The starting design is a 74-residue minibinder of three helices, set against a saposin B-type domain-containing protein from Dipteronia sinensis.

Target sequence: MSILKSDPWTALADLPQLSLISIELAIKQADSNIKSFTEIVANSTDPQITRRCSPCVGIYKDIKSLVQEAHHISELKHYADITEIFDASLHLAYKCAALCSVNSIALDPLSQDMISRCETCQSVNKYMVSQSA

Starting binder: SFSKYAKALLLVAEAVQKNGGKMTKEEILDIFEEIAEELADDDDDDDDDESEYEIALDIMEEILDALEDLYEKQ

Structure prediction before any mutation:
Amino acid sequence: MSILKSDPWTALADLPQLSLISIELAIKQADSNIKSFTEIVANSTDPQITRRCSPCVGIYKDIKSLVQEAHHISELKHYADITEIFDASLHLAYKCAALCSVNSIALDPLSQDMISRCETCQSVNKYMVSQSA
Amino acid sequence: SFSKYAKALLLVAEAVQKNGGKMTKEEILDIFEEIAEELADDDDDDDDDESEYEIALDIMEEILDALEDLYEKQ
Repeated sequence: MSILKSDPWTALADLPQLSLISIELAIKQADSNIKSFTEIVANSTDPQITRRCSPCVGIYKDIKSLVQEAHHISELKHYADITEIFDASLHLAYKCAALCSVNSIALDPLSQDMISRCETCQSVNKYMVSQSA
Repeated sequence: SFSKYAKALLLVAEAVQKNGGKMTKEEILDIFEEIAEELADDDDDDDDDESEYEIALDIMEEILDALEDLYEKQ
């Protein structure tokens, strides 16, 4: 037997739930980026793109592991322990953007998507830490 | 930078809470767009804001979809 909750939008203000969902979106993006960079490396006819983007497969595997760890820590509600993880994840995403980009002014779309999702997670997490202090 | 759109997300969450959660997905997205536009207008960094805004909308919509899915599983 299950008691119907209020509509789904009340859960948007449930900050622990928001933290978990934001991290899940970051995991999905990291997983998607692993697949996309693998495809780019395997199928590109431009050897400069292949060489420059090749490290990004490994980099995004590392990002996925970090963000999965952050999800675990968020389940435990240990929000202060998450802060370094997203700093490390952002560093790696920027590293990949620098390696694979042909235009140093603009980030490539895959890295921009990942950076934005990590920044969302970081903002939610920083807010959670400020509320728990 | 993108952080203003993450702030808009948190302000939308507050608005939904104050409205008792009785809002449609479309109403929530409309409020997000209004807040995000106001935050962008106060910031003189207009380079890449359109692409960041589009990513922020996508993230907000994906969060709402995830919440809807969780509600339906209950």

The binder's first and third helices supply most of the interface, covering the target's nonpolar Leu12, Leu18 and Ile21 and reaching its helical stretch from Gln112 to Tyr127. Target Trp9 projects from a loop and sits among binder Val16, Lys25, Ile28, Leu64 and Glu68. All structures and outcomes here are computed, so experiments might show something different. Every edit is to the binder, and each variant is built from, and compared with, the running best.

The first variant has leucine in place of Ile59, which lies against target Ser116 and Arg117, and lysine in place of Glu68, which flanks target Trp9. It ranks worse than the start. No reliable binding arrangement emerges, so the effects of altered branching and reversed charge cannot be separated.

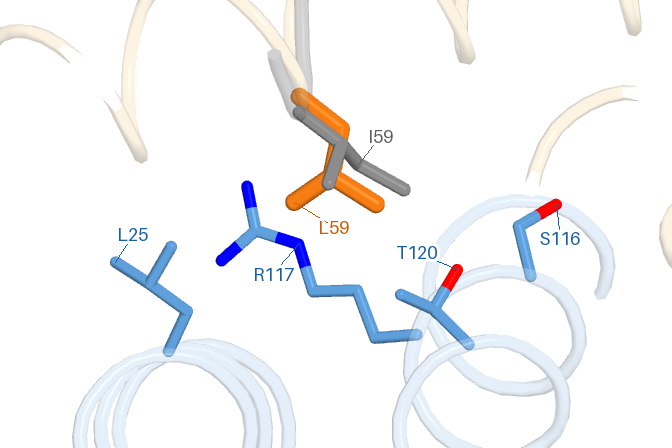
Leucine in place of Ile59 near target Leu25, Ser116, Arg117 and Thr120, with the old side chain gray, the new one orange and target residues blue. These views use one predicted model apiece and draw its polar contacts as dashes; the text counts only contacts that most of the models share.

Lysine in place of Glu68 is now combined with isoleucine in place of Leu70, which rests on target Ile21, and glutamine in place of Tyr71, which covers target Ser6, Asp7 and Pro8. Predicted affinity is about the same, and the starting design is kept. Lys68 meets target Pro8 and Trp9, Ile70 meets target Gln17 and Ile21, and Gln71 touches target Pro8 while hydrogen bonding to the backbone of Ser6. These contacts may offset the loss of the aromatic ring.

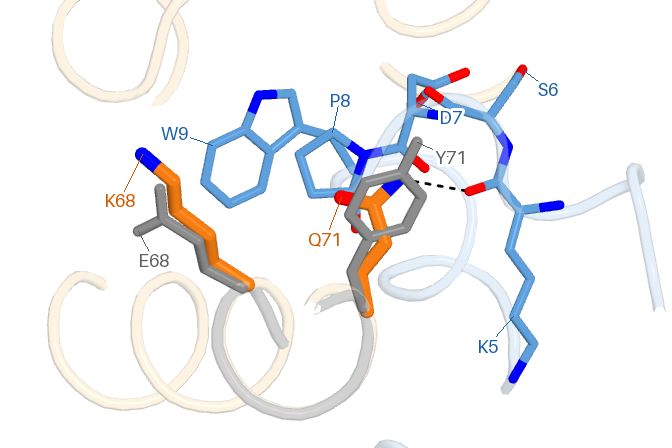
Glutamine in place of Tyr71 and lysine in place of Glu68, beside the target loop from Lys5 to Trp9.

Next come lysine in place of Ala13, which faces target Leu12, and tyrosine in place of Leu70, beside target Ile21. The variant comes out far behind in the prediction and cannot be placed with confidence. Both edits put larger, more polar groups against nonpolar surface, and either could crowd it.

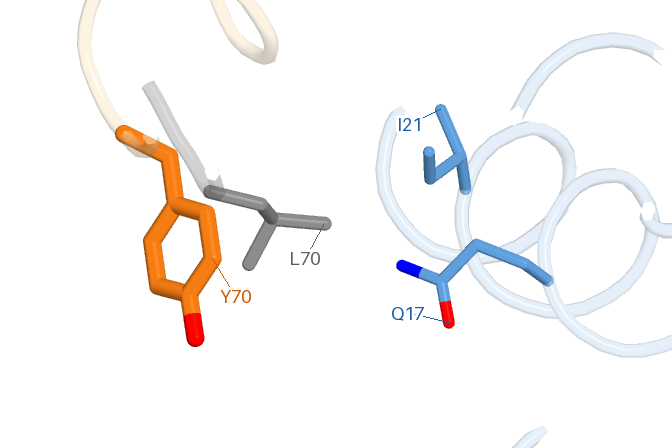
Tyrosine in place of Leu70, overlaid on the earlier pose near target Gln17 and Ile21.

Binder Leu10 leans on target Tyr127. Lysine in place of Leu10 is tested with valine in place of Leu70 and glutamine in place of Tyr71, which contact target Ile21 and the Ser6 loop respectively. The modelled interaction gets much weaker, and its geometry is uncertain. Burying a charge at position 10 is one possible cost among the three changes.

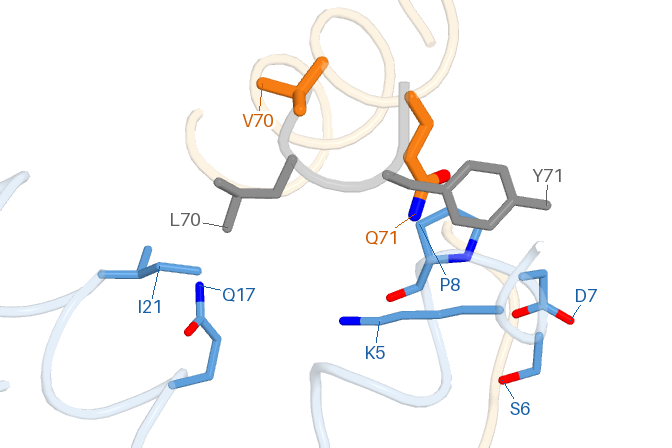
Glutamine in place of Tyr71 and valine in place of Leu70, overlaid on the earlier pose by target Lys5 to Pro8, Gln17 and Ile21.

Tyrosine in place of Phe2 adds a hydroxyl to a ring lying on target Ser116 and Glu119. With it come tyrosine in place of Leu9, glutamine in place of Gly20 and threonine in place of Gln74. Leu9 grazes target Leu12, Leu18, Thr120 and Val124, while the other two brush target Thr10 and Lys5 respectively. Predicted affinity decreases sharply. With no dependable structure, the responsible edit is unknown.

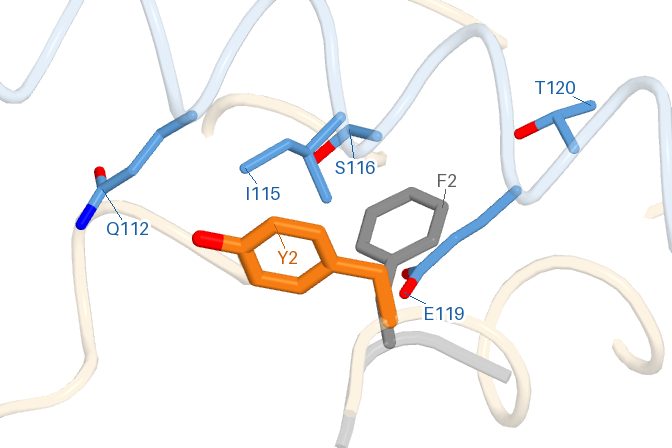
Tyrosine in place of Phe2, near target Gln112, Ile115, Ser116, Glu119 and Thr120.

Valine in place of Ile28 shortens a side chain next to target Trp9, while phenylalanine in place of Ile55 enlarges one against target Gln112. The pair greatly underperforms in silico, finding no convincing fit. A gap beside the tryptophan or crowding by the new ring could account for this.

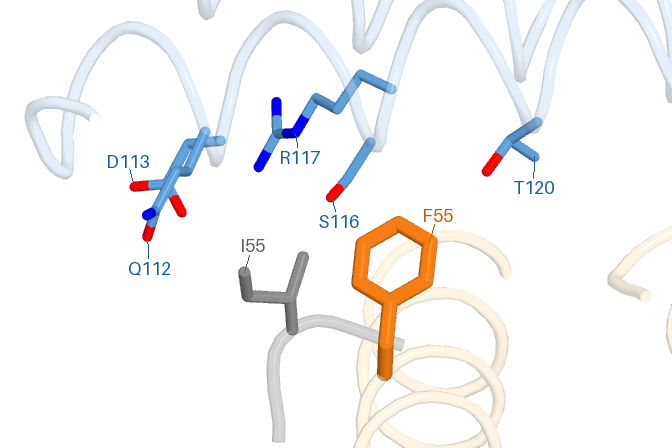
Phenylalanine in place of Ile55, with target Gln112, Asp113, Ser116, Arg117 and Thr120.

The following variant has threonine in place of Val12, glycine in place of Lys22 and glutamine in place of Glu62. Val12 and Lys22 only skim target Leu12 and Asp7 respectively, whereas Glu62 touches target Leu25 and forms a salt bridge with target Arg117. It ranks better, and all three edits enter the running best. Gly22 makes a backbone hydrogen bond to target Asp7, and binder Glu68 gains contact with target Pro8. Thr12 stays peripheral, and Gln62 keeps target Leu25 but loses the salt bridge. Glycine's backbone freedom may help the two loops meet, though its share is not isolated.

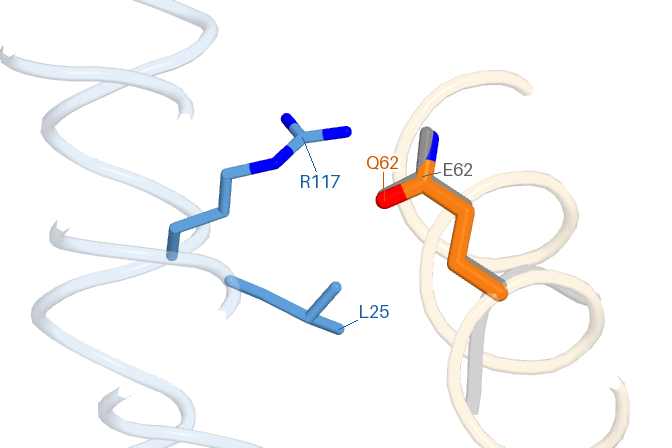
Glutamine in place of Glu62, beside target Leu25 and Arg117.

Leucine in place of Val16, a neighbour of target Trp9, is paired with proline in place of Ser51, which scarcely reaches target Gln112. This variant ranks far worse and has no well-defined placement. Leucine might crowd the tryptophan, or proline, lacking an amide hydrogen, might disturb the third helix.

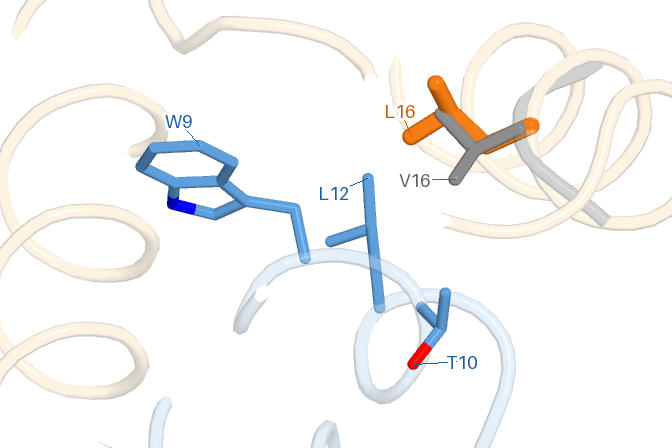
Leucine in place of Val16, superimposed on the earlier pose with target Trp9, Thr10 and Leu12.

Binder Gly21 lightly touches target Ser6, Asp7 and Thr10, and binder Asp58 forms a salt bridge with target Arg117. With isoleucine in place of Gly21 and tryptophan in place of Asp58, predicted affinity decreases greatly. The new contacts are uncertain, but stiffening the loop and removing a charge pair are both plausible costs.

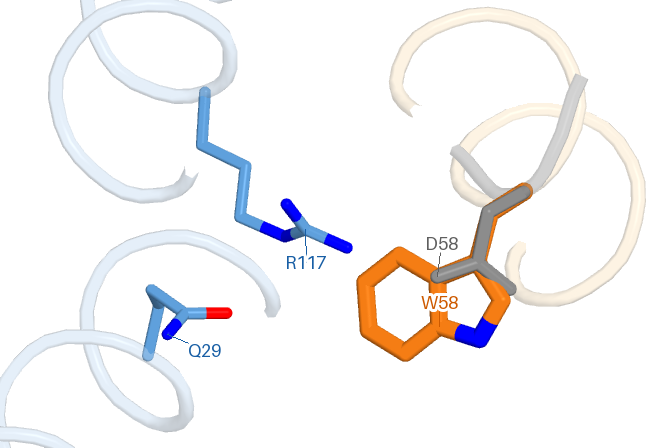
Tryptophan in place of Asp58, laid onto the earlier pose near target Gln29 and Arg117.

Another variant carries lysine in place of Gln17, leucine in place of Ile59, alanine in place of Leu67 and lysine in place of Glu68. On the target, the first of these old residues touches Ala13; the second Ser116 and Arg117; the third Ala11, Leu12, Gln17 and Ile21; and the fourth Pro8 and Trp9. The modelled interaction gets stronger, and all four are carried forward.

Lys17 and Lys68 keep their predecessors' partners, Leu59 lies on target Arg117 and Thr120, and Ala67 makes only glancing contact. Elsewhere, binder Ile63 loses target Leu18, but binder Phe2 gains target Ile115, and both Phe2 and Ser3 form backbone hydrogen bonds to target Glu119. The edits at 59 and 68 ranked worse as a pair in the starting design, so context appears to matter. Perhaps the smaller Ala67 lets the binder settle differently.

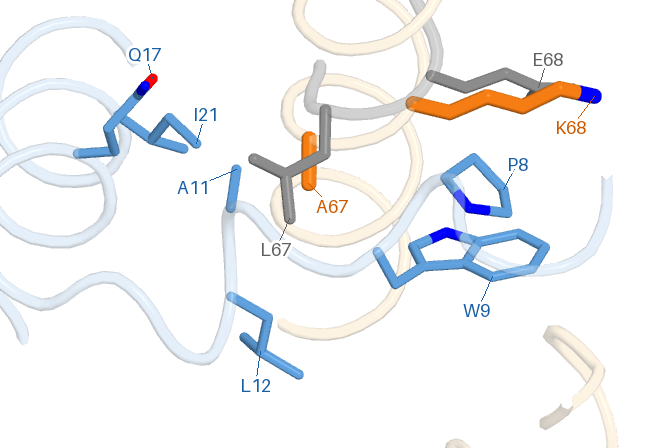
Alanine in place of Leu67 and lysine in place of Glu68, with target Pro8, Trp9, Ala11, Leu12, Gln17 and Ile21.

Phenylalanine in place of Leu10 alters a contact with target Val124 and Tyr127. It comes with aspartate in place of Gly22, whose backbone bonds to target Asp7, and tyrosine in place of Leu70, on target Ile21. In the prediction this set falls far behind, without a trustworthy complex. The rings may be too bulky, or the new aspartate may repel the target's.

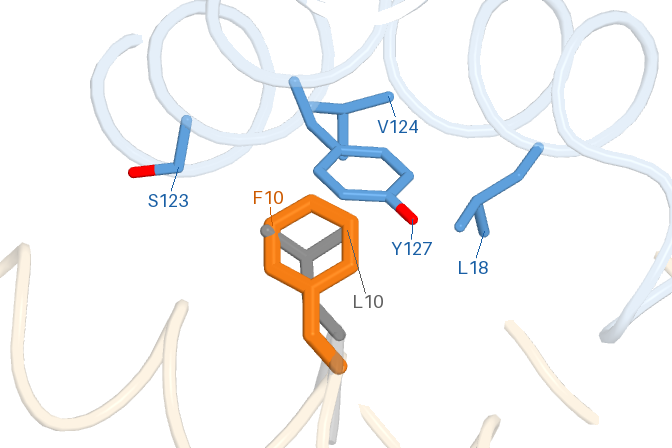
Phenylalanine in place of Leu10, among target Leu18, Ser123, Val124 and Tyr127.

Arginine in place of Leu10 and phenylalanine in place of Leu70 change the same two nonpolar contacts. Alongside are glycine in place of Ala6, which grazes target Glu119, Thr120 and Ser123, and proline in place of Thr24, which grazes target Trp9. The result ranks much worse, and its position on the target is unresolved. Glycine could loosen the first helix, while either leucine replacement could spoil the packing.

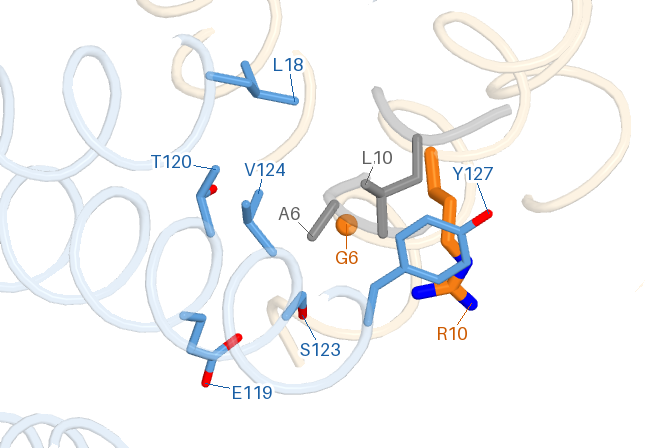
Arginine in place of Leu10 and glycine in place of Ala6, overlaid on the earlier pose near target Leu18, Glu119, Thr120, Ser123, Val124 and Tyr127.

The next set is valine in place of Leu10, isoleucine in place of Met23, proline in place of Lys25 and phenylalanine in place of Leu59. Leu10 contacts target Val124 and Tyr127, Met23 skims the target's Trp9 loop, Lys25 lies on that tryptophan, and Leu59 meets target Arg117 and Thr120. The modelled interaction becomes far weaker. No credible arrangement remains to show which change matters.

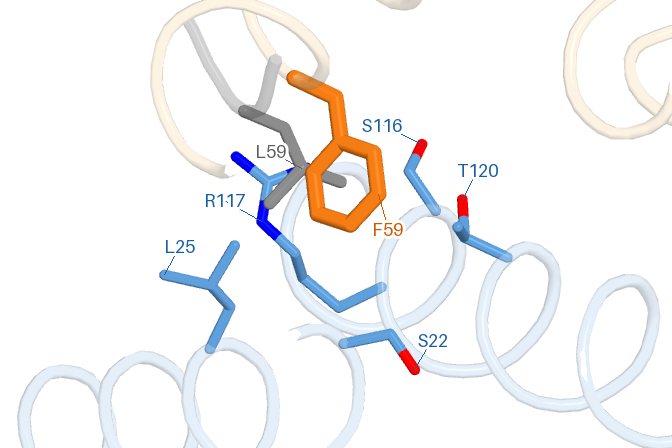
Phenylalanine in place of Leu59, near target Ser22, Leu25, Ser116, Arg117 and Thr120.

Methionine in place of Ala56, which has no consistent target contact, is joined by isoleucine in place of Leu70, on target Ile21. This variant outperforms the running best in silico and replaces it. Met56 just reaches target Ser116 and Thr120, and Ile70 keeps target Ile21. Binder Leu10 also gains target Ser123, and binder Leu59 gains target Leu25. The benefit may therefore lie in closer packing nearby, though neither edit is tested alone.

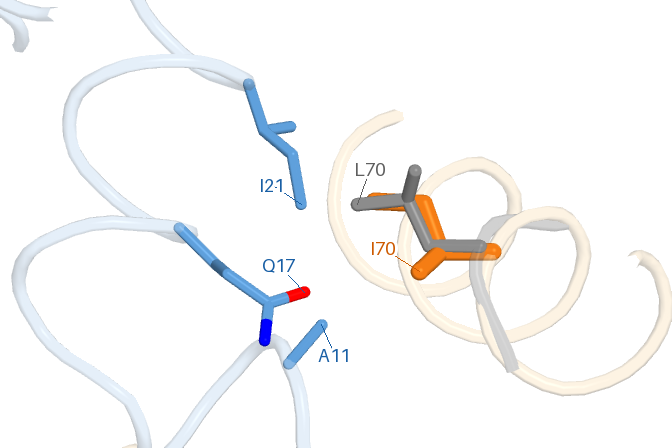
Isoleucine in place of Leu70, beside target Ala11, Gln17 and Ile21.

Two loop edits follow: histidine in place of Gly21, which brushes target Asp7, and isoleucine in place of Met23, whose backbone hydrogen bonds to target Trp9. There is a large decrease in predicted affinity. Neither new residue holds a contact, the binder shifts, and its distant Phe2 loses target Gln112, Ile115 and the hydrogen bond to Glu119. This suggests that the loop's shape helps position the whole binder.

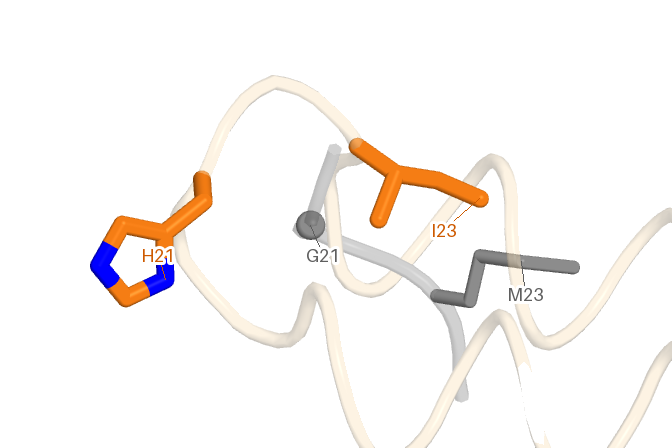
Histidine in place of Gly21 and isoleucine in place of Met23, with the old binder laid onto the new pose and no target residue near enough to draw.

Valine in place of Ala40, which lacks a steady target partner, accompanies glutamine in place of Tyr71, which spans target Ser6, Asp7 and Pro8. The variant comes out behind in the prediction. Val40 also makes no lasting contact, and Gln71 retains only target Pro8. Reduced coverage of the loop is a likely cause, one that companion edits may have offset when this glutamine first appeared.

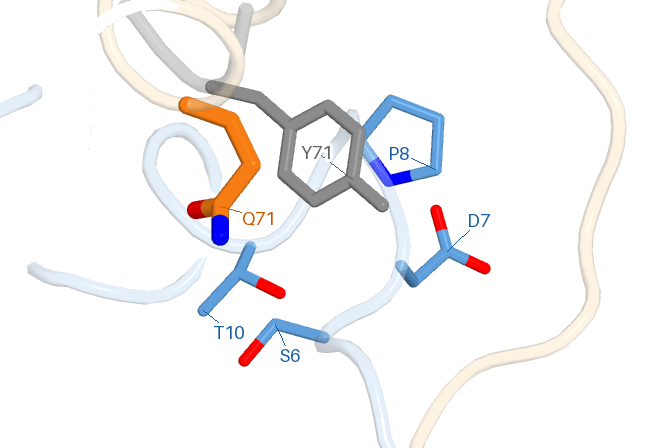
Glutamine in place of Tyr71, near target Ser6, Asp7, Pro8 and Thr10.

Glutamine in place of Tyr71, on that same target loop, is also combined with isoleucine in place of Asp48, which has no regular contact, and asparagine in place of Asp58, the partner of target Arg117. This combination ranks far worse, with no secure placement. Neutralizing the salt bridge may add to the cost of losing the ring, although position 48 could also contribute.

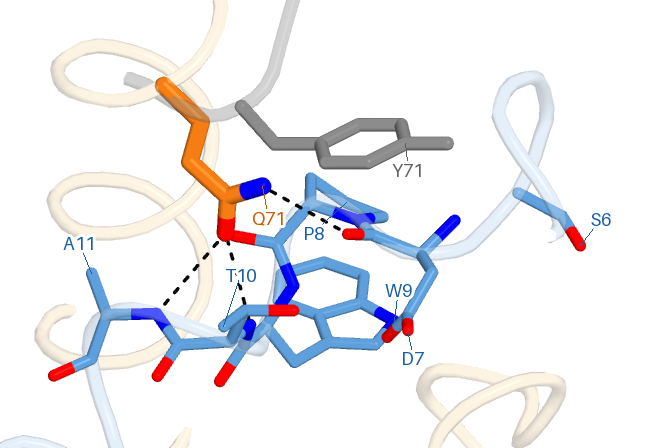
Glutamine in place of Tyr71, alongside target Ser6 to Ala11.

The best design overall is thus the one that gained Met56 and Ile70, having already acquired Thr12, Lys17, Gly22, Leu59, Gln62, Ala67 and Lys68. It ranks far better than the start, and its interface is predicted with confidence.

Final binder: SFSKYAKALLLTAEAVKKNGGGMTKEEILDIFEEIAEELADDDDDDDDDESEYEIMLDLMEQILDAAKDIYEKQ

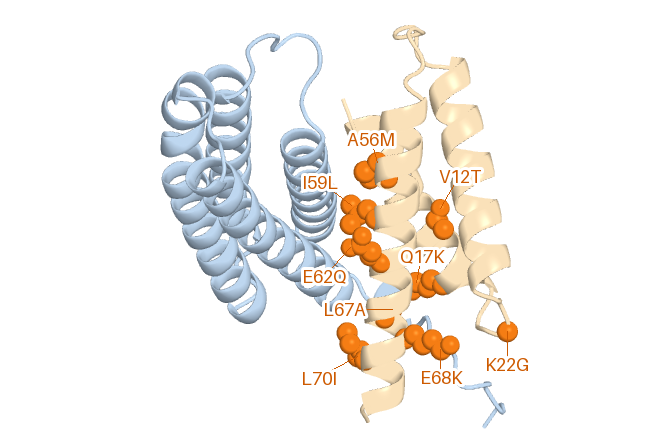
The final complex, with the target pale blue, the binder pale orange and side chains that differ from the start as orange spheres.

The predictions favor a binder that covers this target's nonpolar surface with small and medium aliphatic side chains. Binder Ala13, Val16, Met60 and Leu64 surround target Leu12; Ile63, Ala66 and Ile70 meet target Ile21; Leu10 meets target Val124 and Tyr127; and Leu59 reaches target Leu25 and Thr120. Target Trp9 is held by binder Ile28 and Leu64, the long side chains of Lys25 and Lys68, and the backbone of Met23. Aromatic rings suit the ends, with binder Phe2 on the target helix around Ser116 and Tyr71 on the target loop around Pro8. The favored polar anchors are an acidic residue at binder position 58 for target Arg117, and the backbone at positions 2 and 3 for target Glu119.

What to avoid is less certain, because the edits came in groups. The predictions disfavor variants that replace binder Leu10 or Asp58, put an aromatic ring at 55, 59 or 70, introduce proline at 24, 25 or 51, or alter the loop's glycines or Met23. They favor keeping that loop glycine-rich and adjusting the aliphatic packing along the third helix.